Designing a nanobody against the resolvase RusA

An arginine on a helix of RusA, a prophage-encoded Holliday junction resolvase from Eubacteriales, meets the starting nanobody with a salt bridge, hydrogen bonds and packing all at once. The rest of the site spreads along that helix and across neighbouring strands. All structures and effects described here come from computation, not experiment.

Target: MIVTFLIEGEPQGKGRHRTTKAGINYTPGKTAMYENWVKSVYINRVGEKLLYGPIRATIEAYYTIPKSKSKRVRERMFRQLERPTKKPDVDNIAKAILDSLNGIAYRDDSQIVELNMKKLYADMGFVKVTLEELEGEE

Starting nanobody: EVKLVESGGGLVQPGGSLRLSCAASGFTISRAMMGWYRQTPGKQRDLVADIISSGVAAYGDSVKGRFTISRDNTKNTVYLQMNSLKPEDTAVYYCAAIEYGSGATDYWGQGTQVTVSS

The two are predicted to dock like this:
């Protein structure tokens, strides 16, 4: 089974935990808000249908092309000749999205056996997610 | 009161075309994610197509290359152009919306029947 859906909005990452000498970690409220949005989008677009098998996840994060760049640079970004090298990092984006879908798209994100992740540019930021349930045996 | 009203369904021969419309009232689609679903009797609704506020669209595998979703924010309306129709496209087609926000709410139309048959 293959599920593809779009998440409107600039890509967000799971907030970076900073380990102080006291070992205190925080998850920012902005991350919680984005995760609730991702859940709402999935439920509306796909429903609460669970994938049970091993999953190949593909996440394409599209960052908004900055208006401050020259026309030449913006055209290169639009054509994907230049890629985003700014935060949030690909692993933090993937974590925010995949954690959001626990208990909704799959029981546990341990079912994700393959993750393909890209940072890209677009006129307006969004994320495209594809979840593919793998059928094969080894 | 939010309403989504689908129209444009009907009977068509295989290989034919239909254009569905979804007129929205009680909210503005310009900031909403809009989508089309279809349902056959005894089955769950399947996502056919969705479109975000910027106009970027995604499609279910069975309709890629044949169906096109579009939006017209000035008419507060979403469309589904269905080409190369097949008997398996026979279903009730529903328009759906989700508004972005902390209390994101989903809305559903009542559906329009599409029948593809000789």
């Amino acid at each position: 089974m293959i599920v593809t859906f779009l998440i409107e909005g600039e890509p967000q990452g799971k907030g970076r935990h900073r380990t102080t000498k006291a070992g205190i970690n925080y998850t920012p409220g902005k991350t919680a808000m984005y995760e609730n949005w991702v859940k709402s989008v999935y439920i509306n677009r796909v429903g609460e249908k669970l994938l049970y098998g091993p999953i190949r996840a593909t996440i394409e994060a599209y960052y908004t092309i900055p208006k401050s760049k020259s026309k030449r640079v913006r055209e290169r970004m639009f054509r994907q000749l230049e890629r985003p090298t700014k935060k949030p990092d690909v692993d933090n984006i993937a974590k925010a999205i995949l954690d959001s879908l626990n208990g909704i798209a799959y029981r546990d994100d341990s079912q994700i056996v393959e993750l393909n992740m890209k940072k890209l540019y677009a006129d307006m930021g969004f994320v495209k997610v594809t979840l593919e349930e793998l059928e094969g045996e080894e | 009161e939010v309403k989504l009203v689908e129209s444009g369904g009907g009977l068509v021969q295989p290989g034919g075309s239909l254009r569905l419309s979804c007129a929205a009232s009680g909210f503005t689609i310009s900031r909403a994610m809009m989508g089309w679903y279809r349902q056959t009797p005894g089955k769950q609704r399947d996502l056919v197509a969705d479109i975000i506020s910027s106009g970027v669209a995604a499609y279910g595998d069975s309709v890629k290359g044949r169906f096109t979703i579009s939006r017209d924010n000035t008419k507060n309306t979403v469309y589904l152009q269905m080409n190369s129709l097949k008997p398996e496209d026979t279903a009730v087609y529903y328009c759906a919306a989700i508004e972005y926000g902390s209390g994101a709410t989903d809305y559903w139309g009542q559906g329009t029947q599409v029948t593809v048959s000789s």

Residues are numbered sequentially along each chain, not by an antibody scheme, which makes that arginine the target's Arg45.

Q: The binder's Ala57, in CDR2, grazes the target's Leu6. Does the Ala57Met variant hold on more tightly?

A: Seemingly not; its predicted grip loosens, and the starting design remains the running best. No reliable bound arrangement emerges, so the cause is unclear.

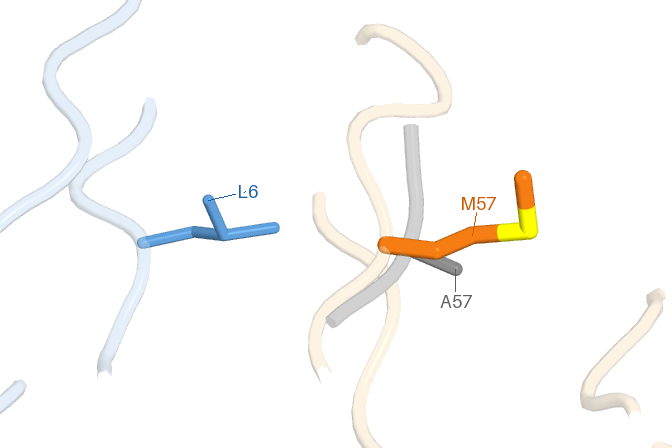
Ala57Met laid onto the earlier design's pose near target Leu6, with the old side chain gray, the new one orange and the target blue. Throughout, dashed lines are the polar contacts of just the one model drawn; the text goes by what most predictions agree on, which may be fewer bonds.

Q: Asp106, in the binder's CDR3, only brushes the target's Asn44. Suppose Asp106Ser were introduced: what would happen to binding?

A: It is predicted to improve, and this becomes the running best. Ser106 hydrogen-bonds to Asn44, and binder Ile98 now rests against target Arg45. The new bond or the removal of a negative charge could be responsible.

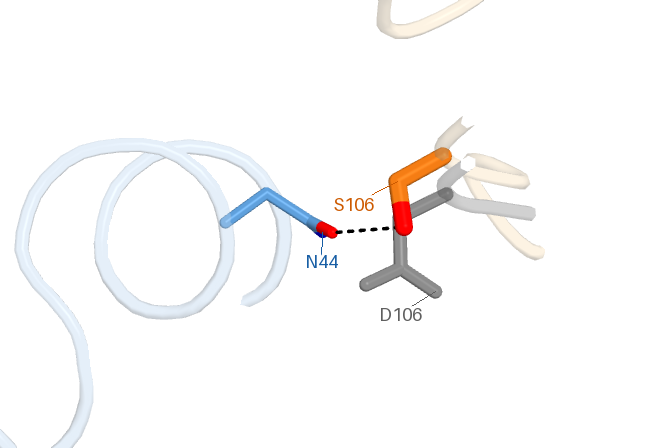
Asp106Ser beside target Asn44.

Q: The binder's Tyr100, in CDR3, lies against the target's Trp37. Does Tyr100Phe weaken the interaction?

A: No, the modelled interaction is essentially unaffected, and tyrosine stays. Phenylalanine makes no lasting target contact, suggesting that the tyrosine's packing contributes little.

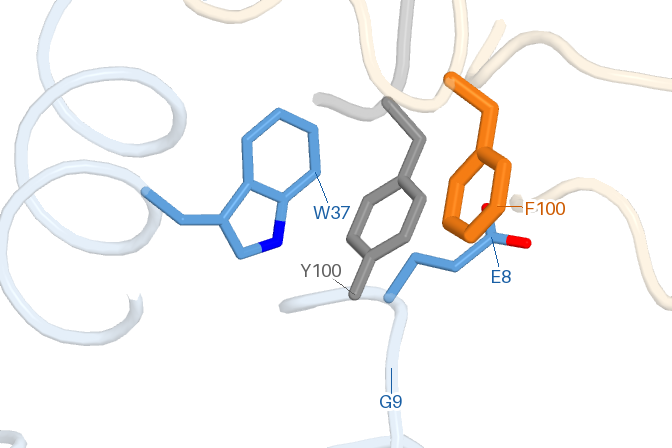
Tyr100Phe with target Glu8, Gly9 and Trp37.

Q: Ile98, in the binder's CDR3, touches the target's Trp37, Asn44 and Arg45. Does the Ile98Asn variant bind more tightly or more loosely than the running best?

A: Neither; it is predicted to bind about as well and is not kept. Asn98 still touches Trp37 and Asn44 and hydrogen-bonds to Arg45. Binder Met33, Met34 and Tyr37 lose their hydrogen bonds to that arginine, which may cancel the gain.

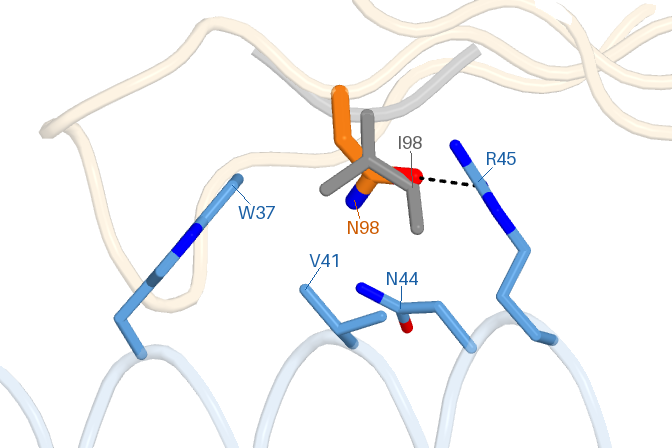
Ile98Asn among target Trp37, Val41, Asn44 and Arg45.

Q: The binder's Glu99, in CDR3, has only glancing contact with the target's Trp37. Does Glu99Ile give a firmer hold?

A: Seemingly not; the computed hold loosens, so glutamate stays. Isoleucine finds no steady partner on the target, and the contacts leave the loss unexplained.

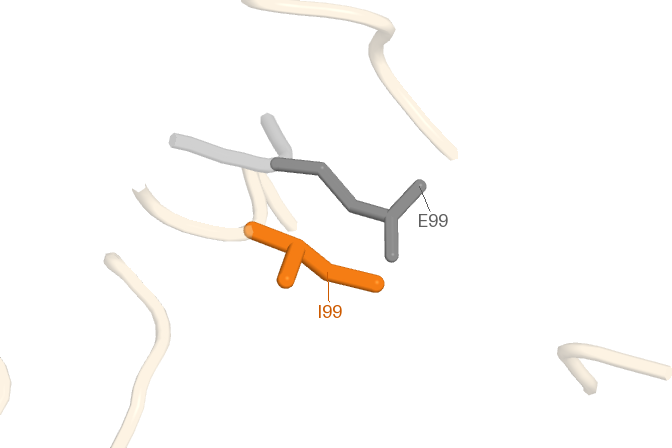
Glu99Ile, with no target residue close enough to draw.

Q: Gly35, in the binder's CDR1, just reaches the target's Arg45. What would Gly35Lys do to binding?

A: It is predicted to weaken it greatly, and the mutation is dropped. The design has no dependable placement on the target. A long, positive side chain probably crowds and repels the arginine.

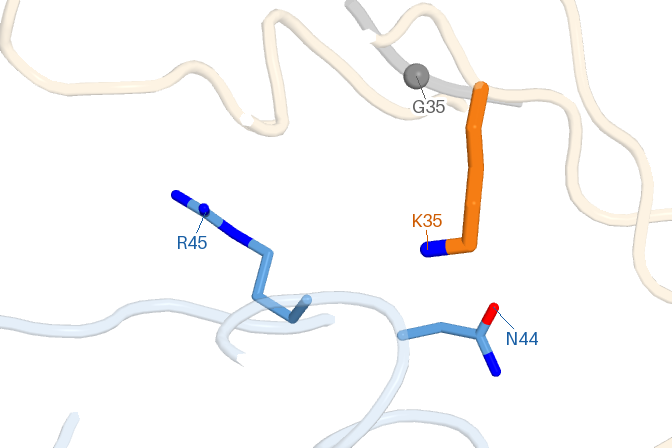
Gly35Lys near target Asn44 and Arg45.

Q: The binder's Ser54, in CDR2, sits against the target's Met124. Does Ser54Leu weaken the interaction?

A: Yes, the predicted interaction is far weaker, and serine stays. No convincing complex forms. Although leucine suits methionine chemically, this turn may have room only for something small.

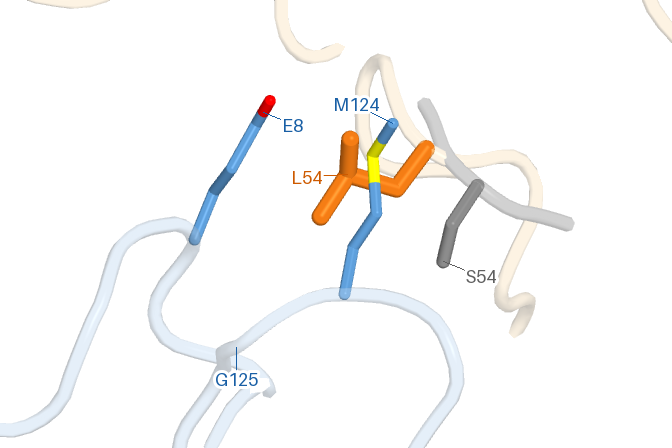
Ser54Leu with target Glu8, Met124 and Gly125.

Q: The binder's Tyr100 still leans on the target's Trp37. Does the Tyr100Arg variant bind more tightly or more loosely?

A: More tightly, by prediction, making it the running best. Arg100 keeps the Trp37 contact, while binder Ile98 loses its packing with target Arg45. Since phenylalanine made little difference, positive charge may be what helps, favouring the tryptophan ring or nearby target Glu8, though no salt bridge appears.

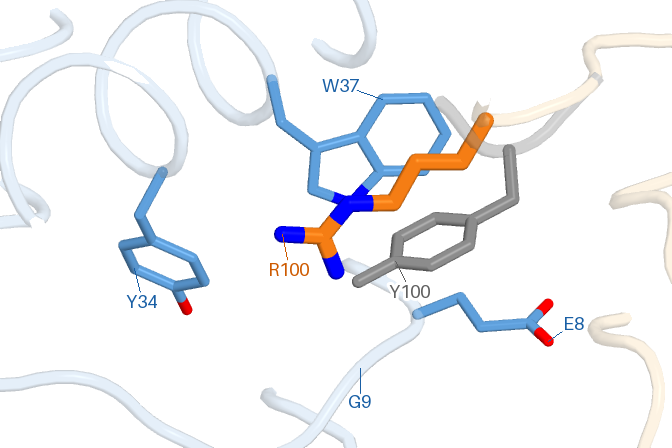
Tyr100Arg with target Glu8, Gly9, Tyr34 and Trp37.

Q: Ala58, in the binder's CDR2, rests on the target's Leu6. Does the Ala58Ile variant hold on more tightly?

A: Seemingly yes; its computed grip tightens, and it becomes the running best. Ile58 covers target Thr4, Phe5, Leu6 and Lys128, so the larger hydrophobic side chain probably fills space over the strands. Along the target helix, CDR3 gains some contacts and the framework loses some.

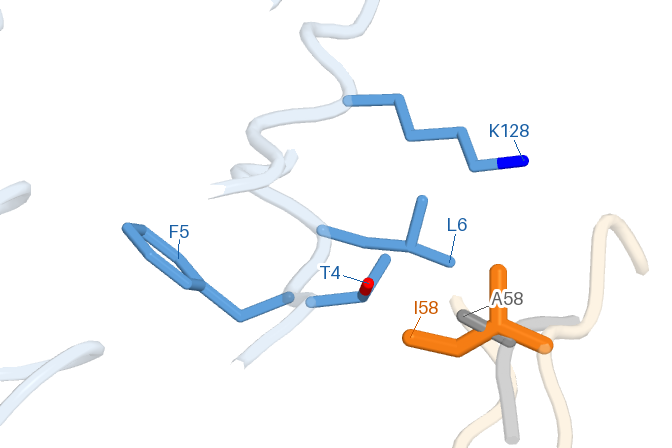
Ala58Ile with target Thr4, Phe5, Leu6 and Lys128.

Q: The binder's Met33, in CDR1, nestles among target Leu6, Glu8, Trp37 and Val41, and its backbone hydrogen-bonds to target Arg45. Suppose Met33Lys were introduced: what would happen?

A: Predicted binding falls sharply, so methionine stays. Lysine only skims the target, and binder Asp50 loses its salt bridge to Arg45. This largely nonpolar hollow appears to tolerate a charge poorly.

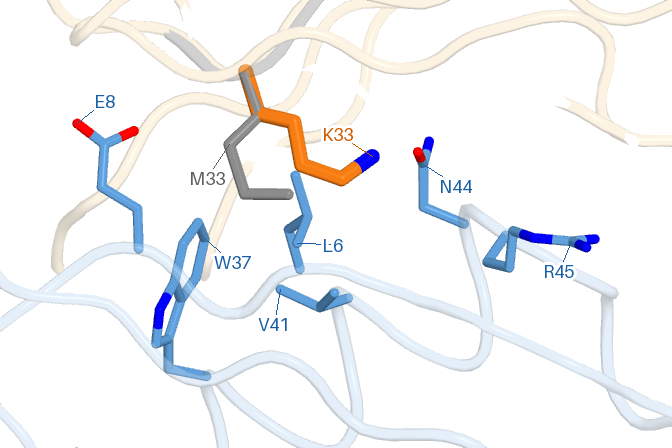
Met33Lys among target Leu6, Glu8, Trp37, Val41, Asn44 and Arg45.

Q: Ala32, in the binder's CDR1, hardly meets the target's Glu8. Does Ala32Leu weaken the interaction?

A: Yes, it weakens the modelled interaction and is discarded. Leucine makes the same faint contact, so the interface offers no clear explanation.

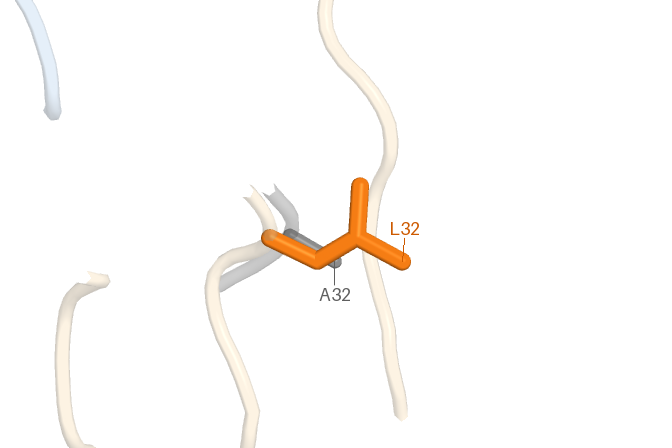
Ala32Leu, with no target residue near enough to show.

Q: The binder's Asp50, in CDR2, lies against the target's Arg45 and forms a salt bridge with it. Is the Asp50Ile variant tighter or looser than the running best?

A: Far looser, the prediction says, and aspartate is retained. The design settles into no trustworthy position, most likely because the arginine loses its charged partner.

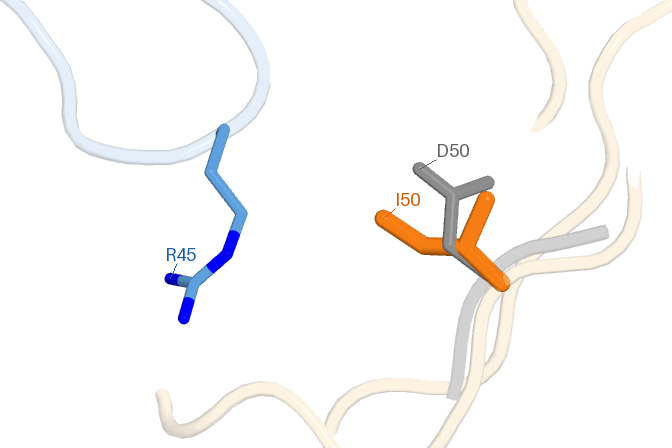
Asp50Ile beside target Arg45.

Q: The binder's Ile98 now contacts target Trp37, Ser40, Val41 and Asn44. Does Ile98Leu tighten the hold?

A: Seemingly not; the predicted grip stays similar, and isoleucine remains. Leucine keeps all these contacts except Ser40. Together with the asparagine design, this suggests a tolerant position.

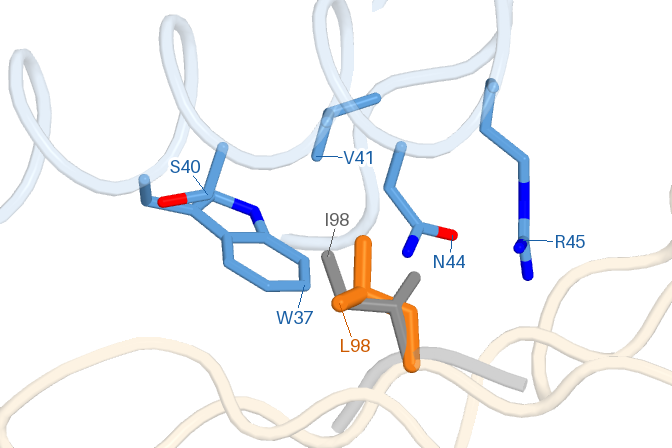
Ile98Leu with target Trp37, Ser40, Val41, Asn44 and Arg45.

Q: Ala97, in the binder's CDR3, lightly touches the target's Asn44 and Arg45. What would happen to binding with Ala97Trp?

A: It is expected to weaken greatly, so alanine stays. Tryptophan makes no stable target contact, and neighbouring Ile98 exchanges target Ser40 and Val41 for Arg45. The bulky ring may disturb how the loop sits.

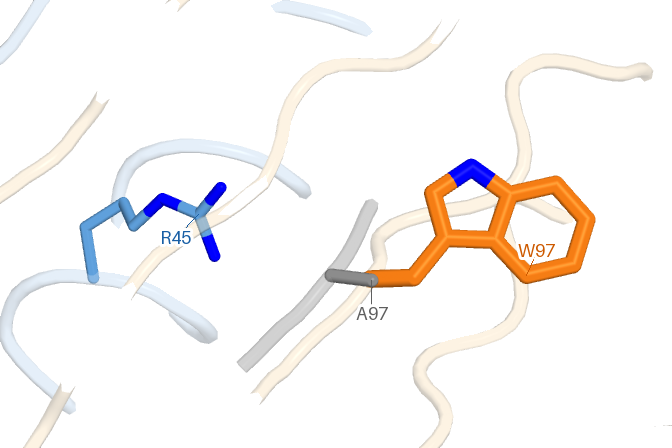
Ala97Trp near target Arg45.

Q: The binder's Ser106 now packs against the target's Asn44. Does Ser106Val weaken the interaction?

A: No, the computed interaction is about the same, and serine is kept. Valine also rests on Asn44 despite having no hydroxyl, so the earlier gain here may owe more to removing aspartate than to a hydrogen bond.

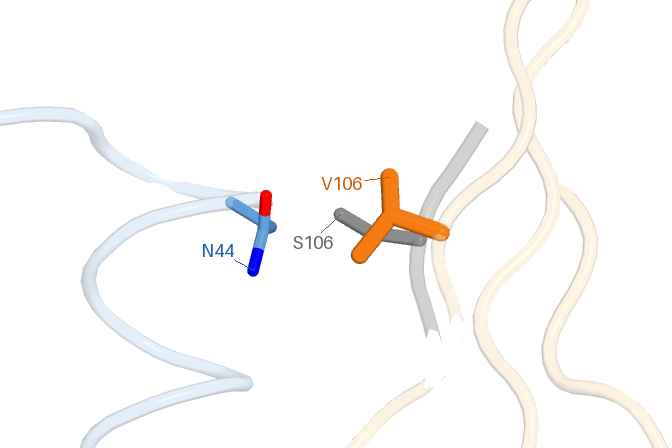
Ser106Val beside target Asn44.

Q: Met34, in the binder's CDR1, has only marginal contact with the target's Arg45. Does the Met34Asp variant bind more tightly or more loosely?

A: More loosely, by prediction, and it is set aside. Aspartate stays just as marginal and forms no salt bridge. This position usually faces a nanobody's core, where a charge could be disruptive.

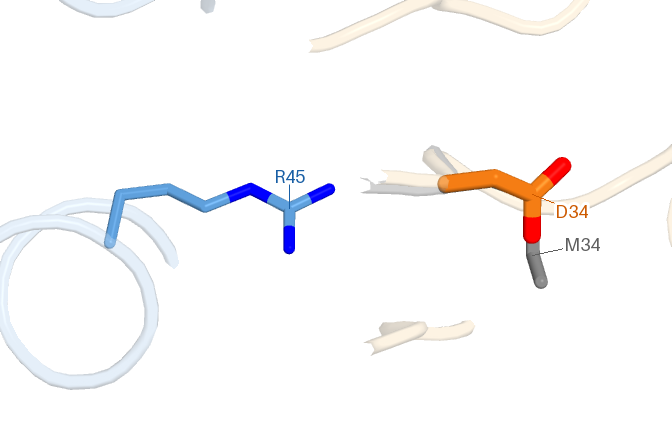
Met34Asp near target Arg45.

Q: The binder's Ile58 spans the target's Thr4, Phe5, Leu6 and Lys128. Does the Ile58Glu variant hold on more tightly?

A: Seemingly not; its modelled grip loosens, and isoleucine stays. Glutamate forms a salt bridge with Lys128 and still touches Thr4 and Leu6, but loses Phe5. Hydrophobic coverage seems worth more here than an ion pair.

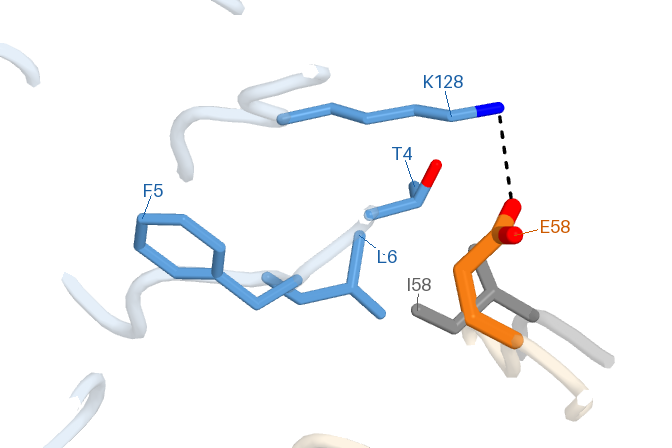
Ile58Glu with target Thr4, Phe5, Leu6 and Lys128.

The best design overall carries Asp106Ser, Tyr100Arg and Ala58Ile. Its interface is modelled with confidence, and it is predicted to bind far better than the start.

Final nanobody: EVKLVESGGGLVQPGGSLRLSCAASGFTISRAMMGWYRQTPGKQRDLVADIISSGVAIYGDSVKGRFTISRDNTKNTVYLQMNSLKPEDTAVYYCAAIERGSGATSYWGQGTQVTVSS

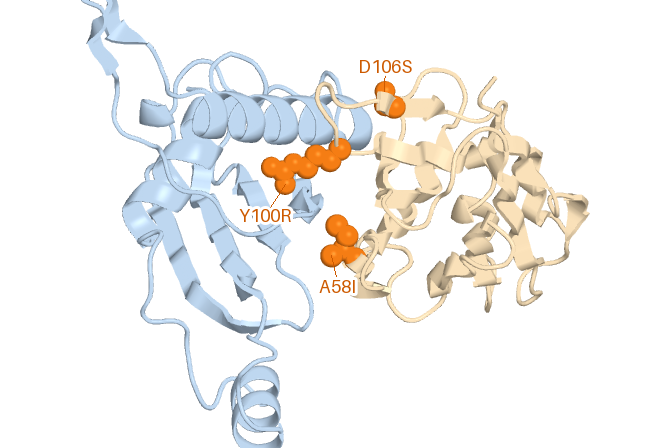
The whole final complex, with the target pale blue, the binder pale orange and the side chains that differ from the start as orange spheres.

The predictions favour a binder with two anchors: an acidic Asp50 paired with the target's Arg45, and a nonpolar Met33 among the target's Leu6, Trp37 and Val41. Over the target's strands they favour hydrophobic Ile58 and small Ser54, alongside the untested binder residues Ile52 and Val56, which cover target Phe126, and Ser53, which hydrogen-bonds to target Glu8. In CDR3 they prefer arginine at 100, against target Trp37, and a small, uncharged residue at 106, against target Asn44, while 98 accepts isoleucine, leucine or asparagine.

They disfavour lysine at binder positions 33 and 35, acids at 34 and 58, isoleucine in place of Asp50 or Glu99, and bulky hydrophobic replacements for the small residues at 32, 54, 57 and 97.